Biochemist: The target is a VOC family protein from Bacteroidota.

Target sequence: MNVEVFERPTNYVTKKMKFAPVLTIPNGVTDVSFYEKAFGAFELRRFGNDDGSVHVAEFQLDEDTLFHLHESTNRSSQSPSSAGTTTVTIGLFVDDVDAFMEKAKAAGAVVVSPAQDYDYGYRQGNVVDPFGHNWQIQKAI

Starting minibinder sequence: MLSVEELYNKILEILKEGGSYKEEDDGYILKLYKEDDTVKAEVYKIINPETGETHLKMSLRMTEETARANVELIVKDMENKAFSPF

Folding the sequences together gives this model.
């Protein structure tokens, strides 16, 4: 029984790590305002291609939470909308699931699972953004 | 084109008093303006000077704390005509 693994002193873990996913979008996209309208995200930086499309954009959800959008570079970095599927669902913990999902829908998201209370102690719903990324909107209840 | 120090001071002025700044330099347009509690910088490439068509090459949101580094980036990238996120 490896009980000592749970008793490691936390004082020798001195490194910080930040998590910032990069979401692939199609080539030629010029409008990524969905994330500001739906999530209240702040676009901190954007770099554009010569044709005016987005090469990369950096969004801030809060002081310590960032994500990026990056245009497709090949088949291994396709957007979910181009690939026809996704293998990742991104969770957002919010104050009011119902209001958040209505705001996301008004901004262009498709509701794929309505807000419901689940036995494991969460109210959850899922939306898909204009580029096919799946977002689970949730709050512990 | 204003220098790093001059642009930095312009950004501080816009943060405190609002307003905007616009400059055209060698095929690019720099715009600075207040947006909420930040200053937004936008750099446009002039695609067709006869029609006025431009495309956005870079934008940055700056606070007082981040302004110096971002101004240095803006000036460097405009001088090099190369806008890379990294």
């Amino acid at each position: 029984m490896n009980v000592e693994v749970f008793e490691r002193p936390t004082n020798y873990v001195t490194k910080k790590m930040k998590f910032a996913p990069v979401l692939t979008i199609p080539n030629g996209v010029t409008d990524v305002s969905f994330y500001e309208k739906a999530f209240g995200a702040f676009e901190l930086r954007r770099f554009g291609n010569d044709d005016g499309s987005v090469h990369v954009a950096e969004f801030q959800l809060d002081e310590d939470t960032l994500f990026h959008l990056h245009e497709s570079t090949n088949r291994s970095s396709q957007s979910p909308s181009s690939a026809g599927t996704t293998t990742v669902t991104i969770g957002l913990f919010v104050d009011d699931v119902d209001a958040f999902m209505e705001k996301a829908k008004a901004a262009g998201a498709v509701v794929v699972s309505p807000a419901q209370d689940y036995d494991y102690g969460y109210r959850q719903g899922n939306v898909v953004d204009p580029f096919g990324h799946n977002w689970q909107i949730q709050k512990a209840i | 084109m204003l220098s790093v120090e001059e642009l930095y001071n312009k950004i501080l002025e816009i943060l405190k008093e609002g307003g905007s700044y616009k400059e055209e330099d060698d095929g690019y347009i720099l715009k600075l303006y207040k947006e909420d509690d930040t200053v937004k910088a936008e750099v446009y490439k002039i695609i067709n000077p006869e029609t006025g068509e431009t495309h956005l090459k870079m934008s940055l949101r700056m606070t007082e704390e981040t302004a110096r580094a971002n101004v240095e980036l803006i000036v460097k990238d405009m001088e090099n005509k190369a806008f890379s996120p990294f």

All structures and binding effects discussed here come from computation rather than measurement.

What happens on changing binder methionine 58 to lysine?

Structural biologist: Predicted affinity is lower, so the starting design remains our reference. Met58, on strand 4, rests against target Phe47. With lysine, no reliable binding pose emerges, perhaps because a charge suits that aromatic surface poorly.

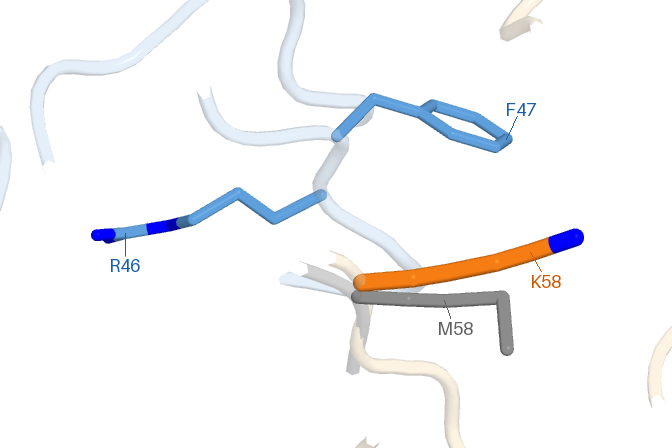
Methionine 58 to lysine, with the old side chain gray, the new one orange, and target Arg46 and Phe47 blue. Here and below, any dashes link polar atoms that lie close in one sampled model; the text goes by what most predictions agree on, which may be fewer bonds.

Biochemist: How about proline 49 to arginine, asparagine 70 to tyrosine and proline 85 to isoleucine?

Structural biologist: The combination is predicted to be deleterious and is dropped. In the binder, loop residue Pro85 lies against target Phe47, His55 and Val56, while Pro49 in another loop and Asn70 on helix 2 make no stable contact. The candidate cannot be placed confidently, and no single substitution can be blamed.

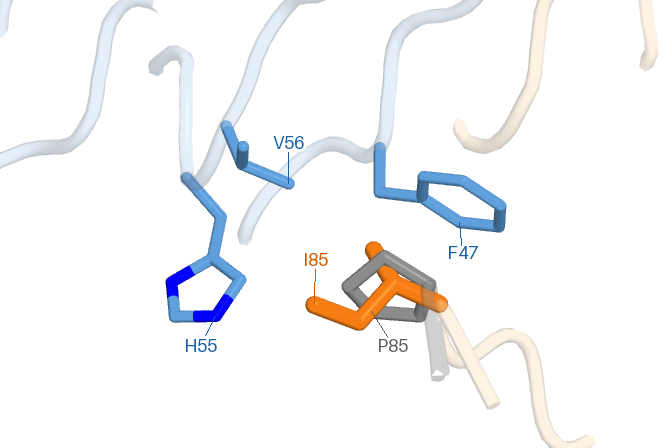
Proline 85 to isoleucine, with target Phe47, His55 and Val56.

Biochemist: And threonine 38 to tyrosine, on strand 3?

Structural biologist: Predicted affinity is higher, and this becomes the reference. Threonine has no lasting contact, whereas tyrosine reaches target Phe42, probably burying surface between the rings. Binder Phe86 also gains contacts with target Phe47 and His70.

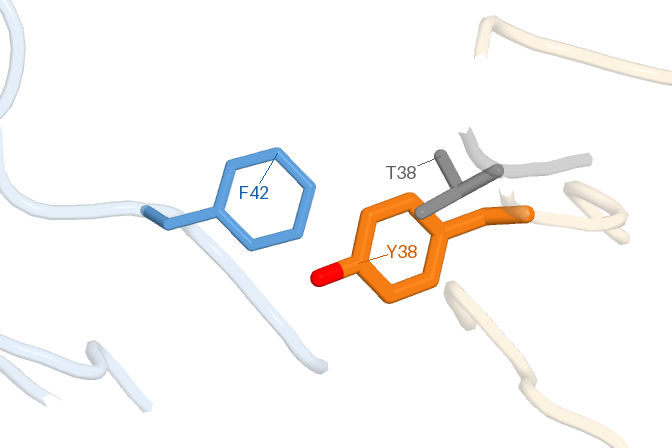
Threonine 38 to tyrosine, beside target Phe42.

Biochemist: What about histidine 55 to glutamine, lysine 57 to methionine and alanine 69 to glycine?

Structural biologist: Together they are predicted to be beneficial, and all are kept. On strand 4, Gln55 touches target Gly52 without histidine's hydrogen bonds to the target backbone. Met57 trades a salt bridge with target Asp50 for packing and preserves the backbone pairing with target Gly48. Position 69, on helix 2, stays out of contact. These contacts don't readily explain the gain.

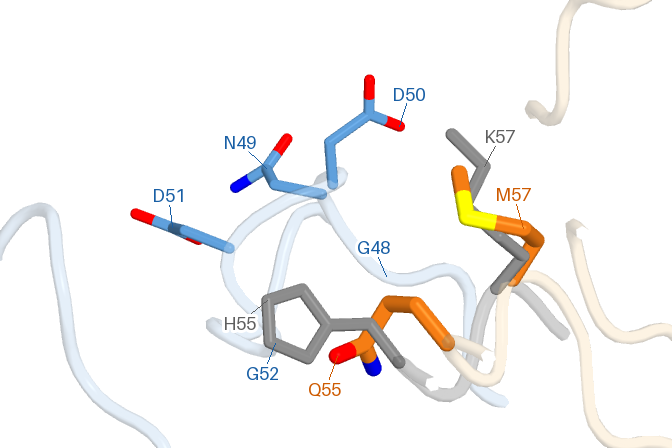
Lysine 57 to methionine and histidine 55 to glutamine, along target Gly48 through Gly52.

Biochemist: Does glutamate 72 to lysine matter?

Structural biologist: It is predicted to be neutral, so the reference stands. Neither side chain engages the target from this spot on helix 2.

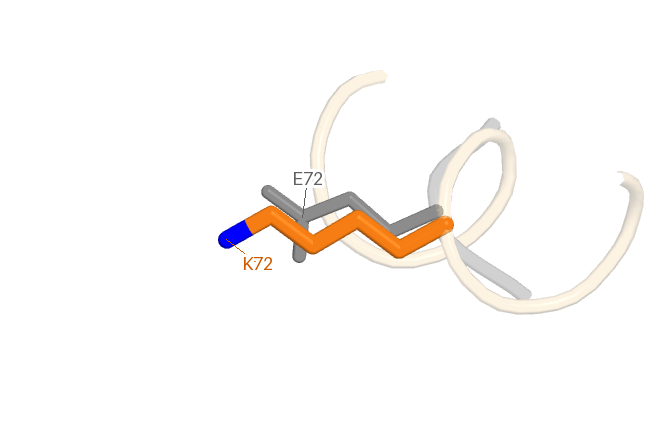
Glutamate 72 to lysine, with no target residue near enough to show.

Biochemist: Suppose we change leucine 56 to arginine, leucine 60 to glutamine and serine 84 to asparagine?

Structural biologist: Predicted affinity is much lower, and none is kept. On strand 4, Leu56 only grazes target Gly48, but arginine there sits near target Arg46 and may repel it. Binder Gln60 still lies against target Arg45, and loop residue Asn84 gains a hydrogen bond to target His55. Their separate effects are unresolved.

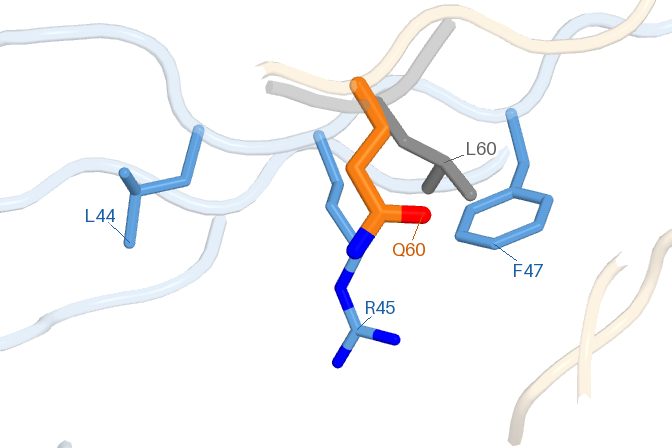
Leucine 60 to glutamine, with target Leu44, Arg45 and Phe47.

Biochemist: How does a candidate with tyrosine 38 to valine, leucine 56 to glutamine and phenylalanine 83 to tyrosine fare?

Structural biologist: It is predicted to be strongly deleterious and is discarded. Valine loses tyrosine's contact with target Phe42, a plausible cause given the earlier gain there. Binder position 56 and loop position 83 have only marginal contacts to lose, though either could contribute.

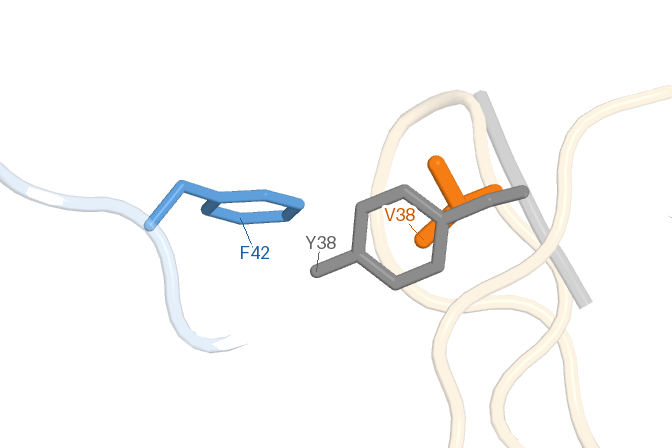
Tyrosine 38 to valine, with target Phe42.

Biochemist: What of glutamate 72 to lysine, asparagine 80 to arginine and proline 85 to isoleucine?

Structural biologist: This candidate has higher predicted affinity and becomes the reference. Ile85 retains proline's contacts with target Phe47 and Val56 and adds target Arg45, while Lys72 and Arg80 on helix 2 make no stable contact. Binder Asn70 and Ser84 now hydrogen-bond to target Arg45 and His55, respectively, and binder Phe86 reaches target Val22. The loop may be better seated, but the credit belongs to the set.

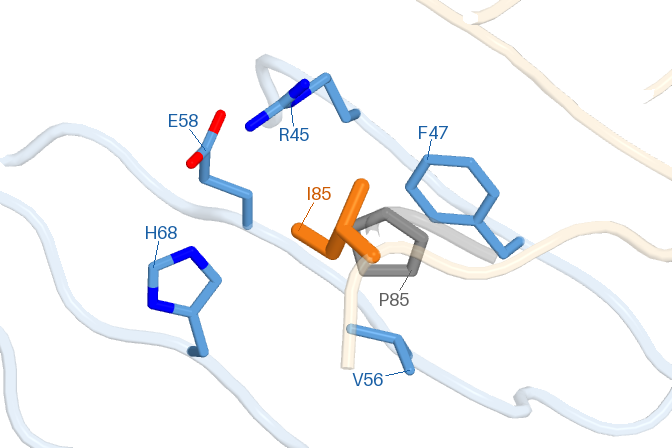
Proline 85 to isoleucine, among target Arg45, Phe47, Val56, Glu58 and His68.

Biochemist: In that loop, what does serine 84 to methionine do?

Structural biologist: Predicted affinity is far lower, so serine stays. Methionine loses the hydrogen bond and merely brushes target Phe47 and His55. Binder Phe86 also loses target Val22 and His70, suggesting that the larger side chain displaces the loop.

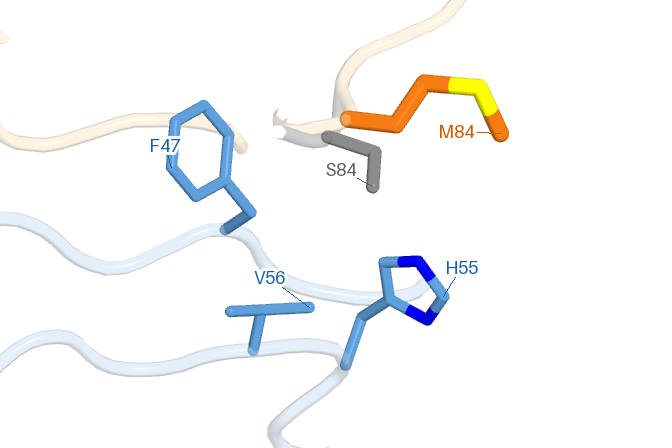
Serine 84 to methionine, with target Phe47, His55 and Val56.

Biochemist: And aspartate 77 to asparagine, alanine 82 to histidine and isoleucine 85 to proline?

Structural biologist: Predicted affinity is about the same, and the reference is unchanged. Position 77 on helix 2 still skims target Phe47, and loop position 82 stays out of contact. Proline loses target Arg45, and the hydrogen bonds from binder Asn70 and Ser84 disappear. The contacts don't explain why this is tolerated, but it cautions against calling any of them essential.

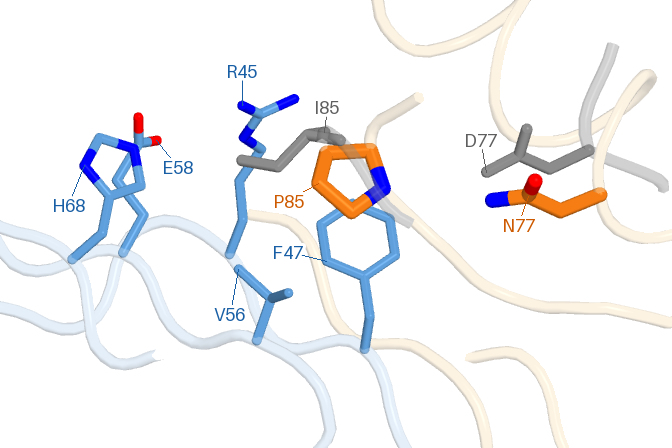
Isoleucine 85 to proline and aspartate 77 to asparagine, with target Arg45, Phe47 and Val56.

Biochemist: What follows from lysine 45 to glutamate, serine 59 to threonine and leucine 73 to valine?

Structural biologist: Much lower predicted affinity, so the set is rejected. In the reference, Lys45 on strand 3 forms a salt bridge with target Asp50, Ser59 on strand 4 pairs with the backbone of target Arg46, and Leu73 on helix 2 meets target Phe47. The candidate has no dependable pose. Glutamate may repel the aspartate, though the other substitutions could also hurt.

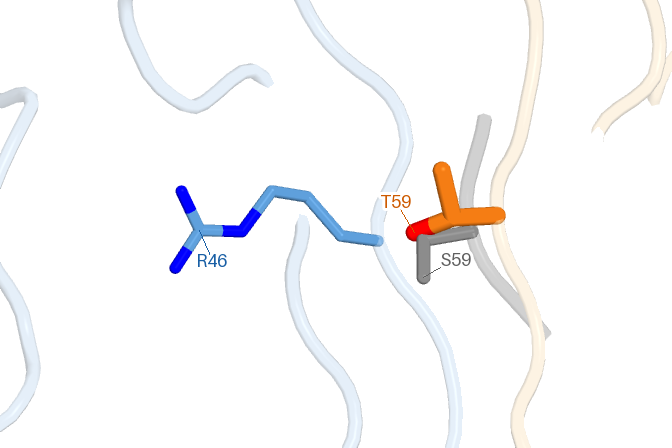
Serine 59 to threonine, beside target Arg46.

Biochemist: How about lysine 45 to arginine, methionine 57 to glycine and phenylalanine 86 to tyrosine?

Structural biologist: They are predicted to be strongly deleterious together and are not kept. Arginine preserves the salt bridge. Glycine keeps the backbone pairing but loses packing against target Asn49 and Asp50, and may loosen the strand. Tyrosine loses phenylalanine's contacts with target Val22, Val56, His68 and His70, perhaps because its hydroxyl fits poorly. Either loss could matter.

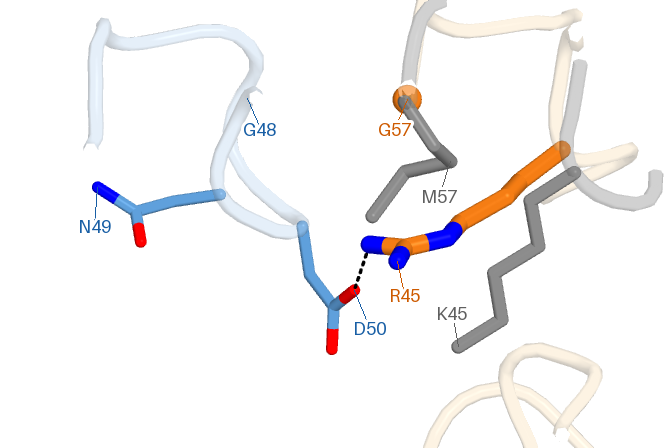
Methionine 57 to glycine and lysine 45 to arginine, with target Gly48, Asn49 and Asp50.

Biochemist: What about isoleucine 47 to methionine, on strand 3?

Structural biologist: That substitution is predicted to be beneficial and joins the reference. Isoleucine makes no stable contact, while methionine lies against target Asp50, probably thanks to its longer, more flexible side chain.

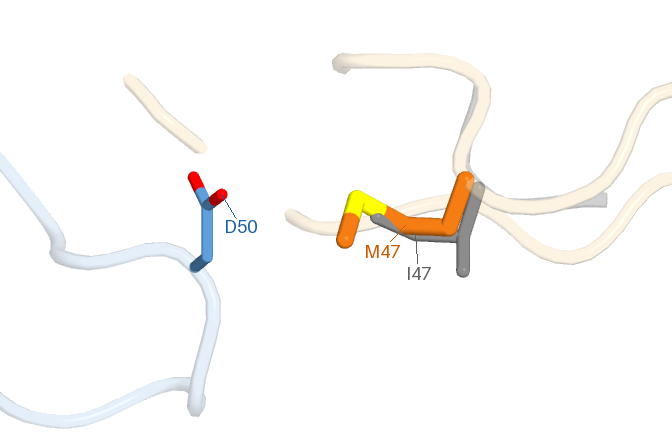
Isoleucine 47 to methionine, near target Asp50.

Biochemist: And asparagine 70 to histidine?

Structural biologist: Predicted affinity is lower, so asparagine stays. Its hydrogen bond to target Arg45 gives way to simple packing. The amide may be better placed than the ring to accept a bond from arginine.

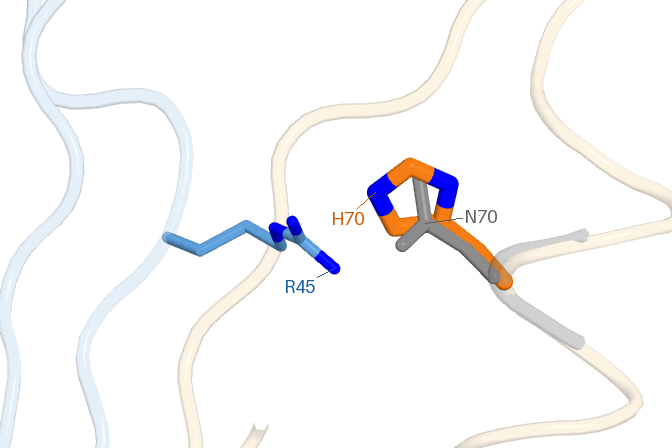
Asparagine 70 to histidine, beside target Arg45.

Biochemist: What if we change methionine 47 to lysine?

Structural biologist: The change is predicted to be neutral, and methionine remains. Lysine replaces packing against target Asp50 with a hydrogen bond to its backbone, apparently an even trade between long side chains.

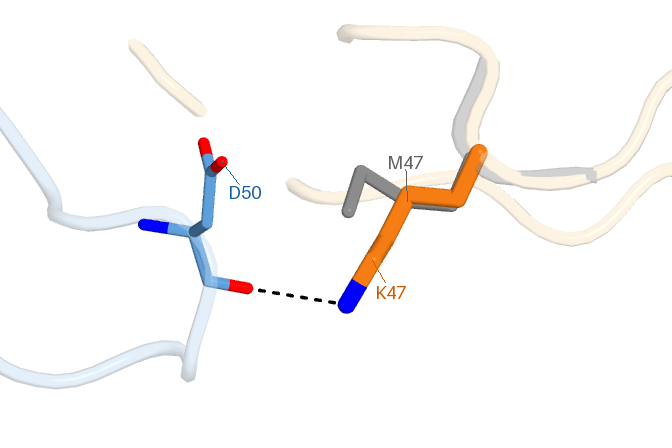
Methionine 47 to lysine, near target Asp50.

Biochemist: How does serine 84 to leucine fare?

Structural biologist: Predicted affinity is much lower, and serine is retained. Like methionine, leucine gives up the hydrogen bond to target His55, and binder Phe86 again loses target Val22 and His70. Hydrophobic bulk here seems to unsettle neighboring contacts.

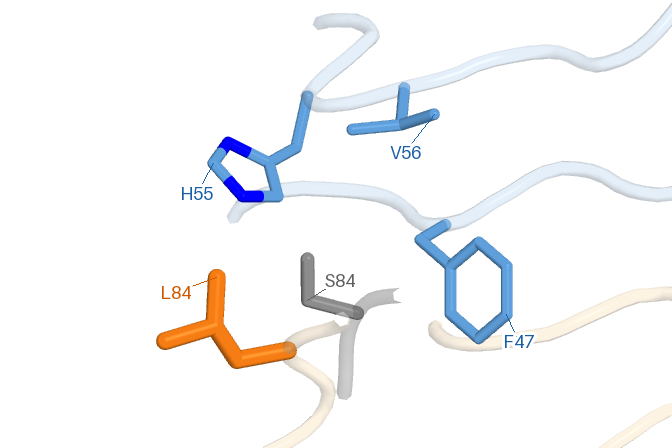
Serine 84 to leucine, with target Phe47, His55 and Val56.

Biochemist: What does leucine 60 to glutamine do alone?

Structural biologist: It is predicted to be deleterious, so leucine stays. Both touch target Arg45, but with glutamine, binder Asn70 loses its hydrogen bond to that arginine. Leucine may better support the arginine's hydrocarbon stem and so position its charged tip.

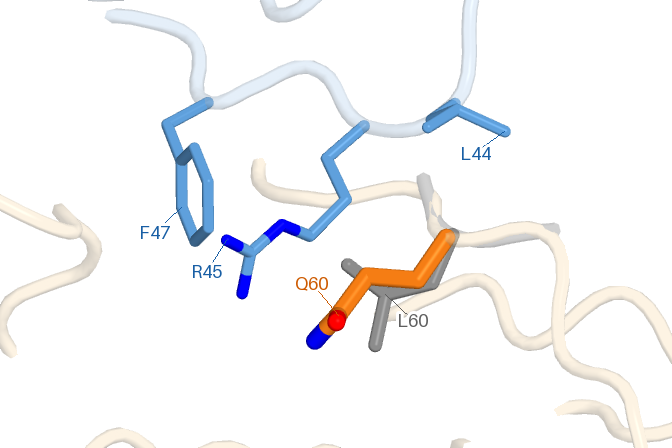
Leucine 60 to glutamine, alongside target Leu44, Arg45 and Phe47.

Biochemist: And arginine 61 to lysine, on strand 4?

Structural biologist: Predicted affinity is essentially unchanged, and the reference keeps arginine. Both lie against target Phe42 and hydrogen-bond to the backbone of target Glu43 and Leu44, so either long, basic side chain seems adequate.

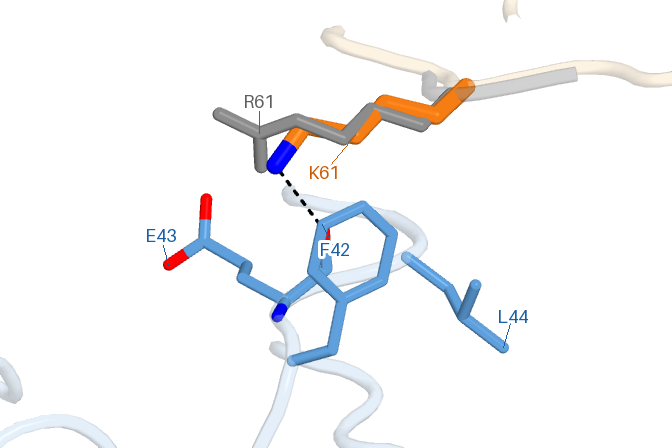
Arginine 61 to lysine, with target Phe42, Glu43 and Leu44.

Biochemist: Which design comes out best overall?

Structural biologist: The current reference, whose predicted affinity is far higher than the starting design's and whose interface is confidently modelled. It carries Tyr38, Met47, Gln55, Met57, Gly69, Lys72, Arg80 and Ile85.

Its sequence: MLSVEELYNKILEILKEGGSYKEEDDGYILKLYKEDDYVKAEVYKIMNPETGETQLMMSLRMTEETARGNVKLIVKDMERKAFSIF

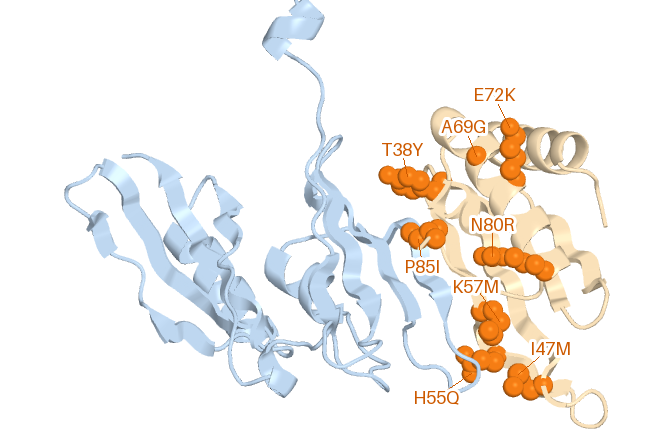
The final complex, with the target pale blue, the binder pale orange and side chains that differ from the start as orange spheres.

Biochemist: So what does this target want from a binder?

Structural biologist: The predictions favor a strand whose positions 57, 59 and 61 pair with the backbone of target Gly48, Arg46 and Leu44. Around it, they favor tyrosine at binder position 38 against target Phe42, and hydrophobic side chains at 58, 73 and 85 around target Phe47. Target Arg45 is best served by binder Leu60 and Asn70, and target Asp50 by a positive charge at binder position 45 and long side chains at 47 and 57. In the binder's terminal loop, they favor small, polar Ser84 beside target His55, with Phe86 seated among target Val22, Val56, His68 and His70.

On the binder, the predictions argue against hydrophobic bulk at 84, lysine at 58, glutamine at 60 and histidine at 70. Valine at 38, glutamate at 45, arginine at 56, glycine at 57 and tyrosine at 86 are also suspect, though each appears only alongside other substitutions.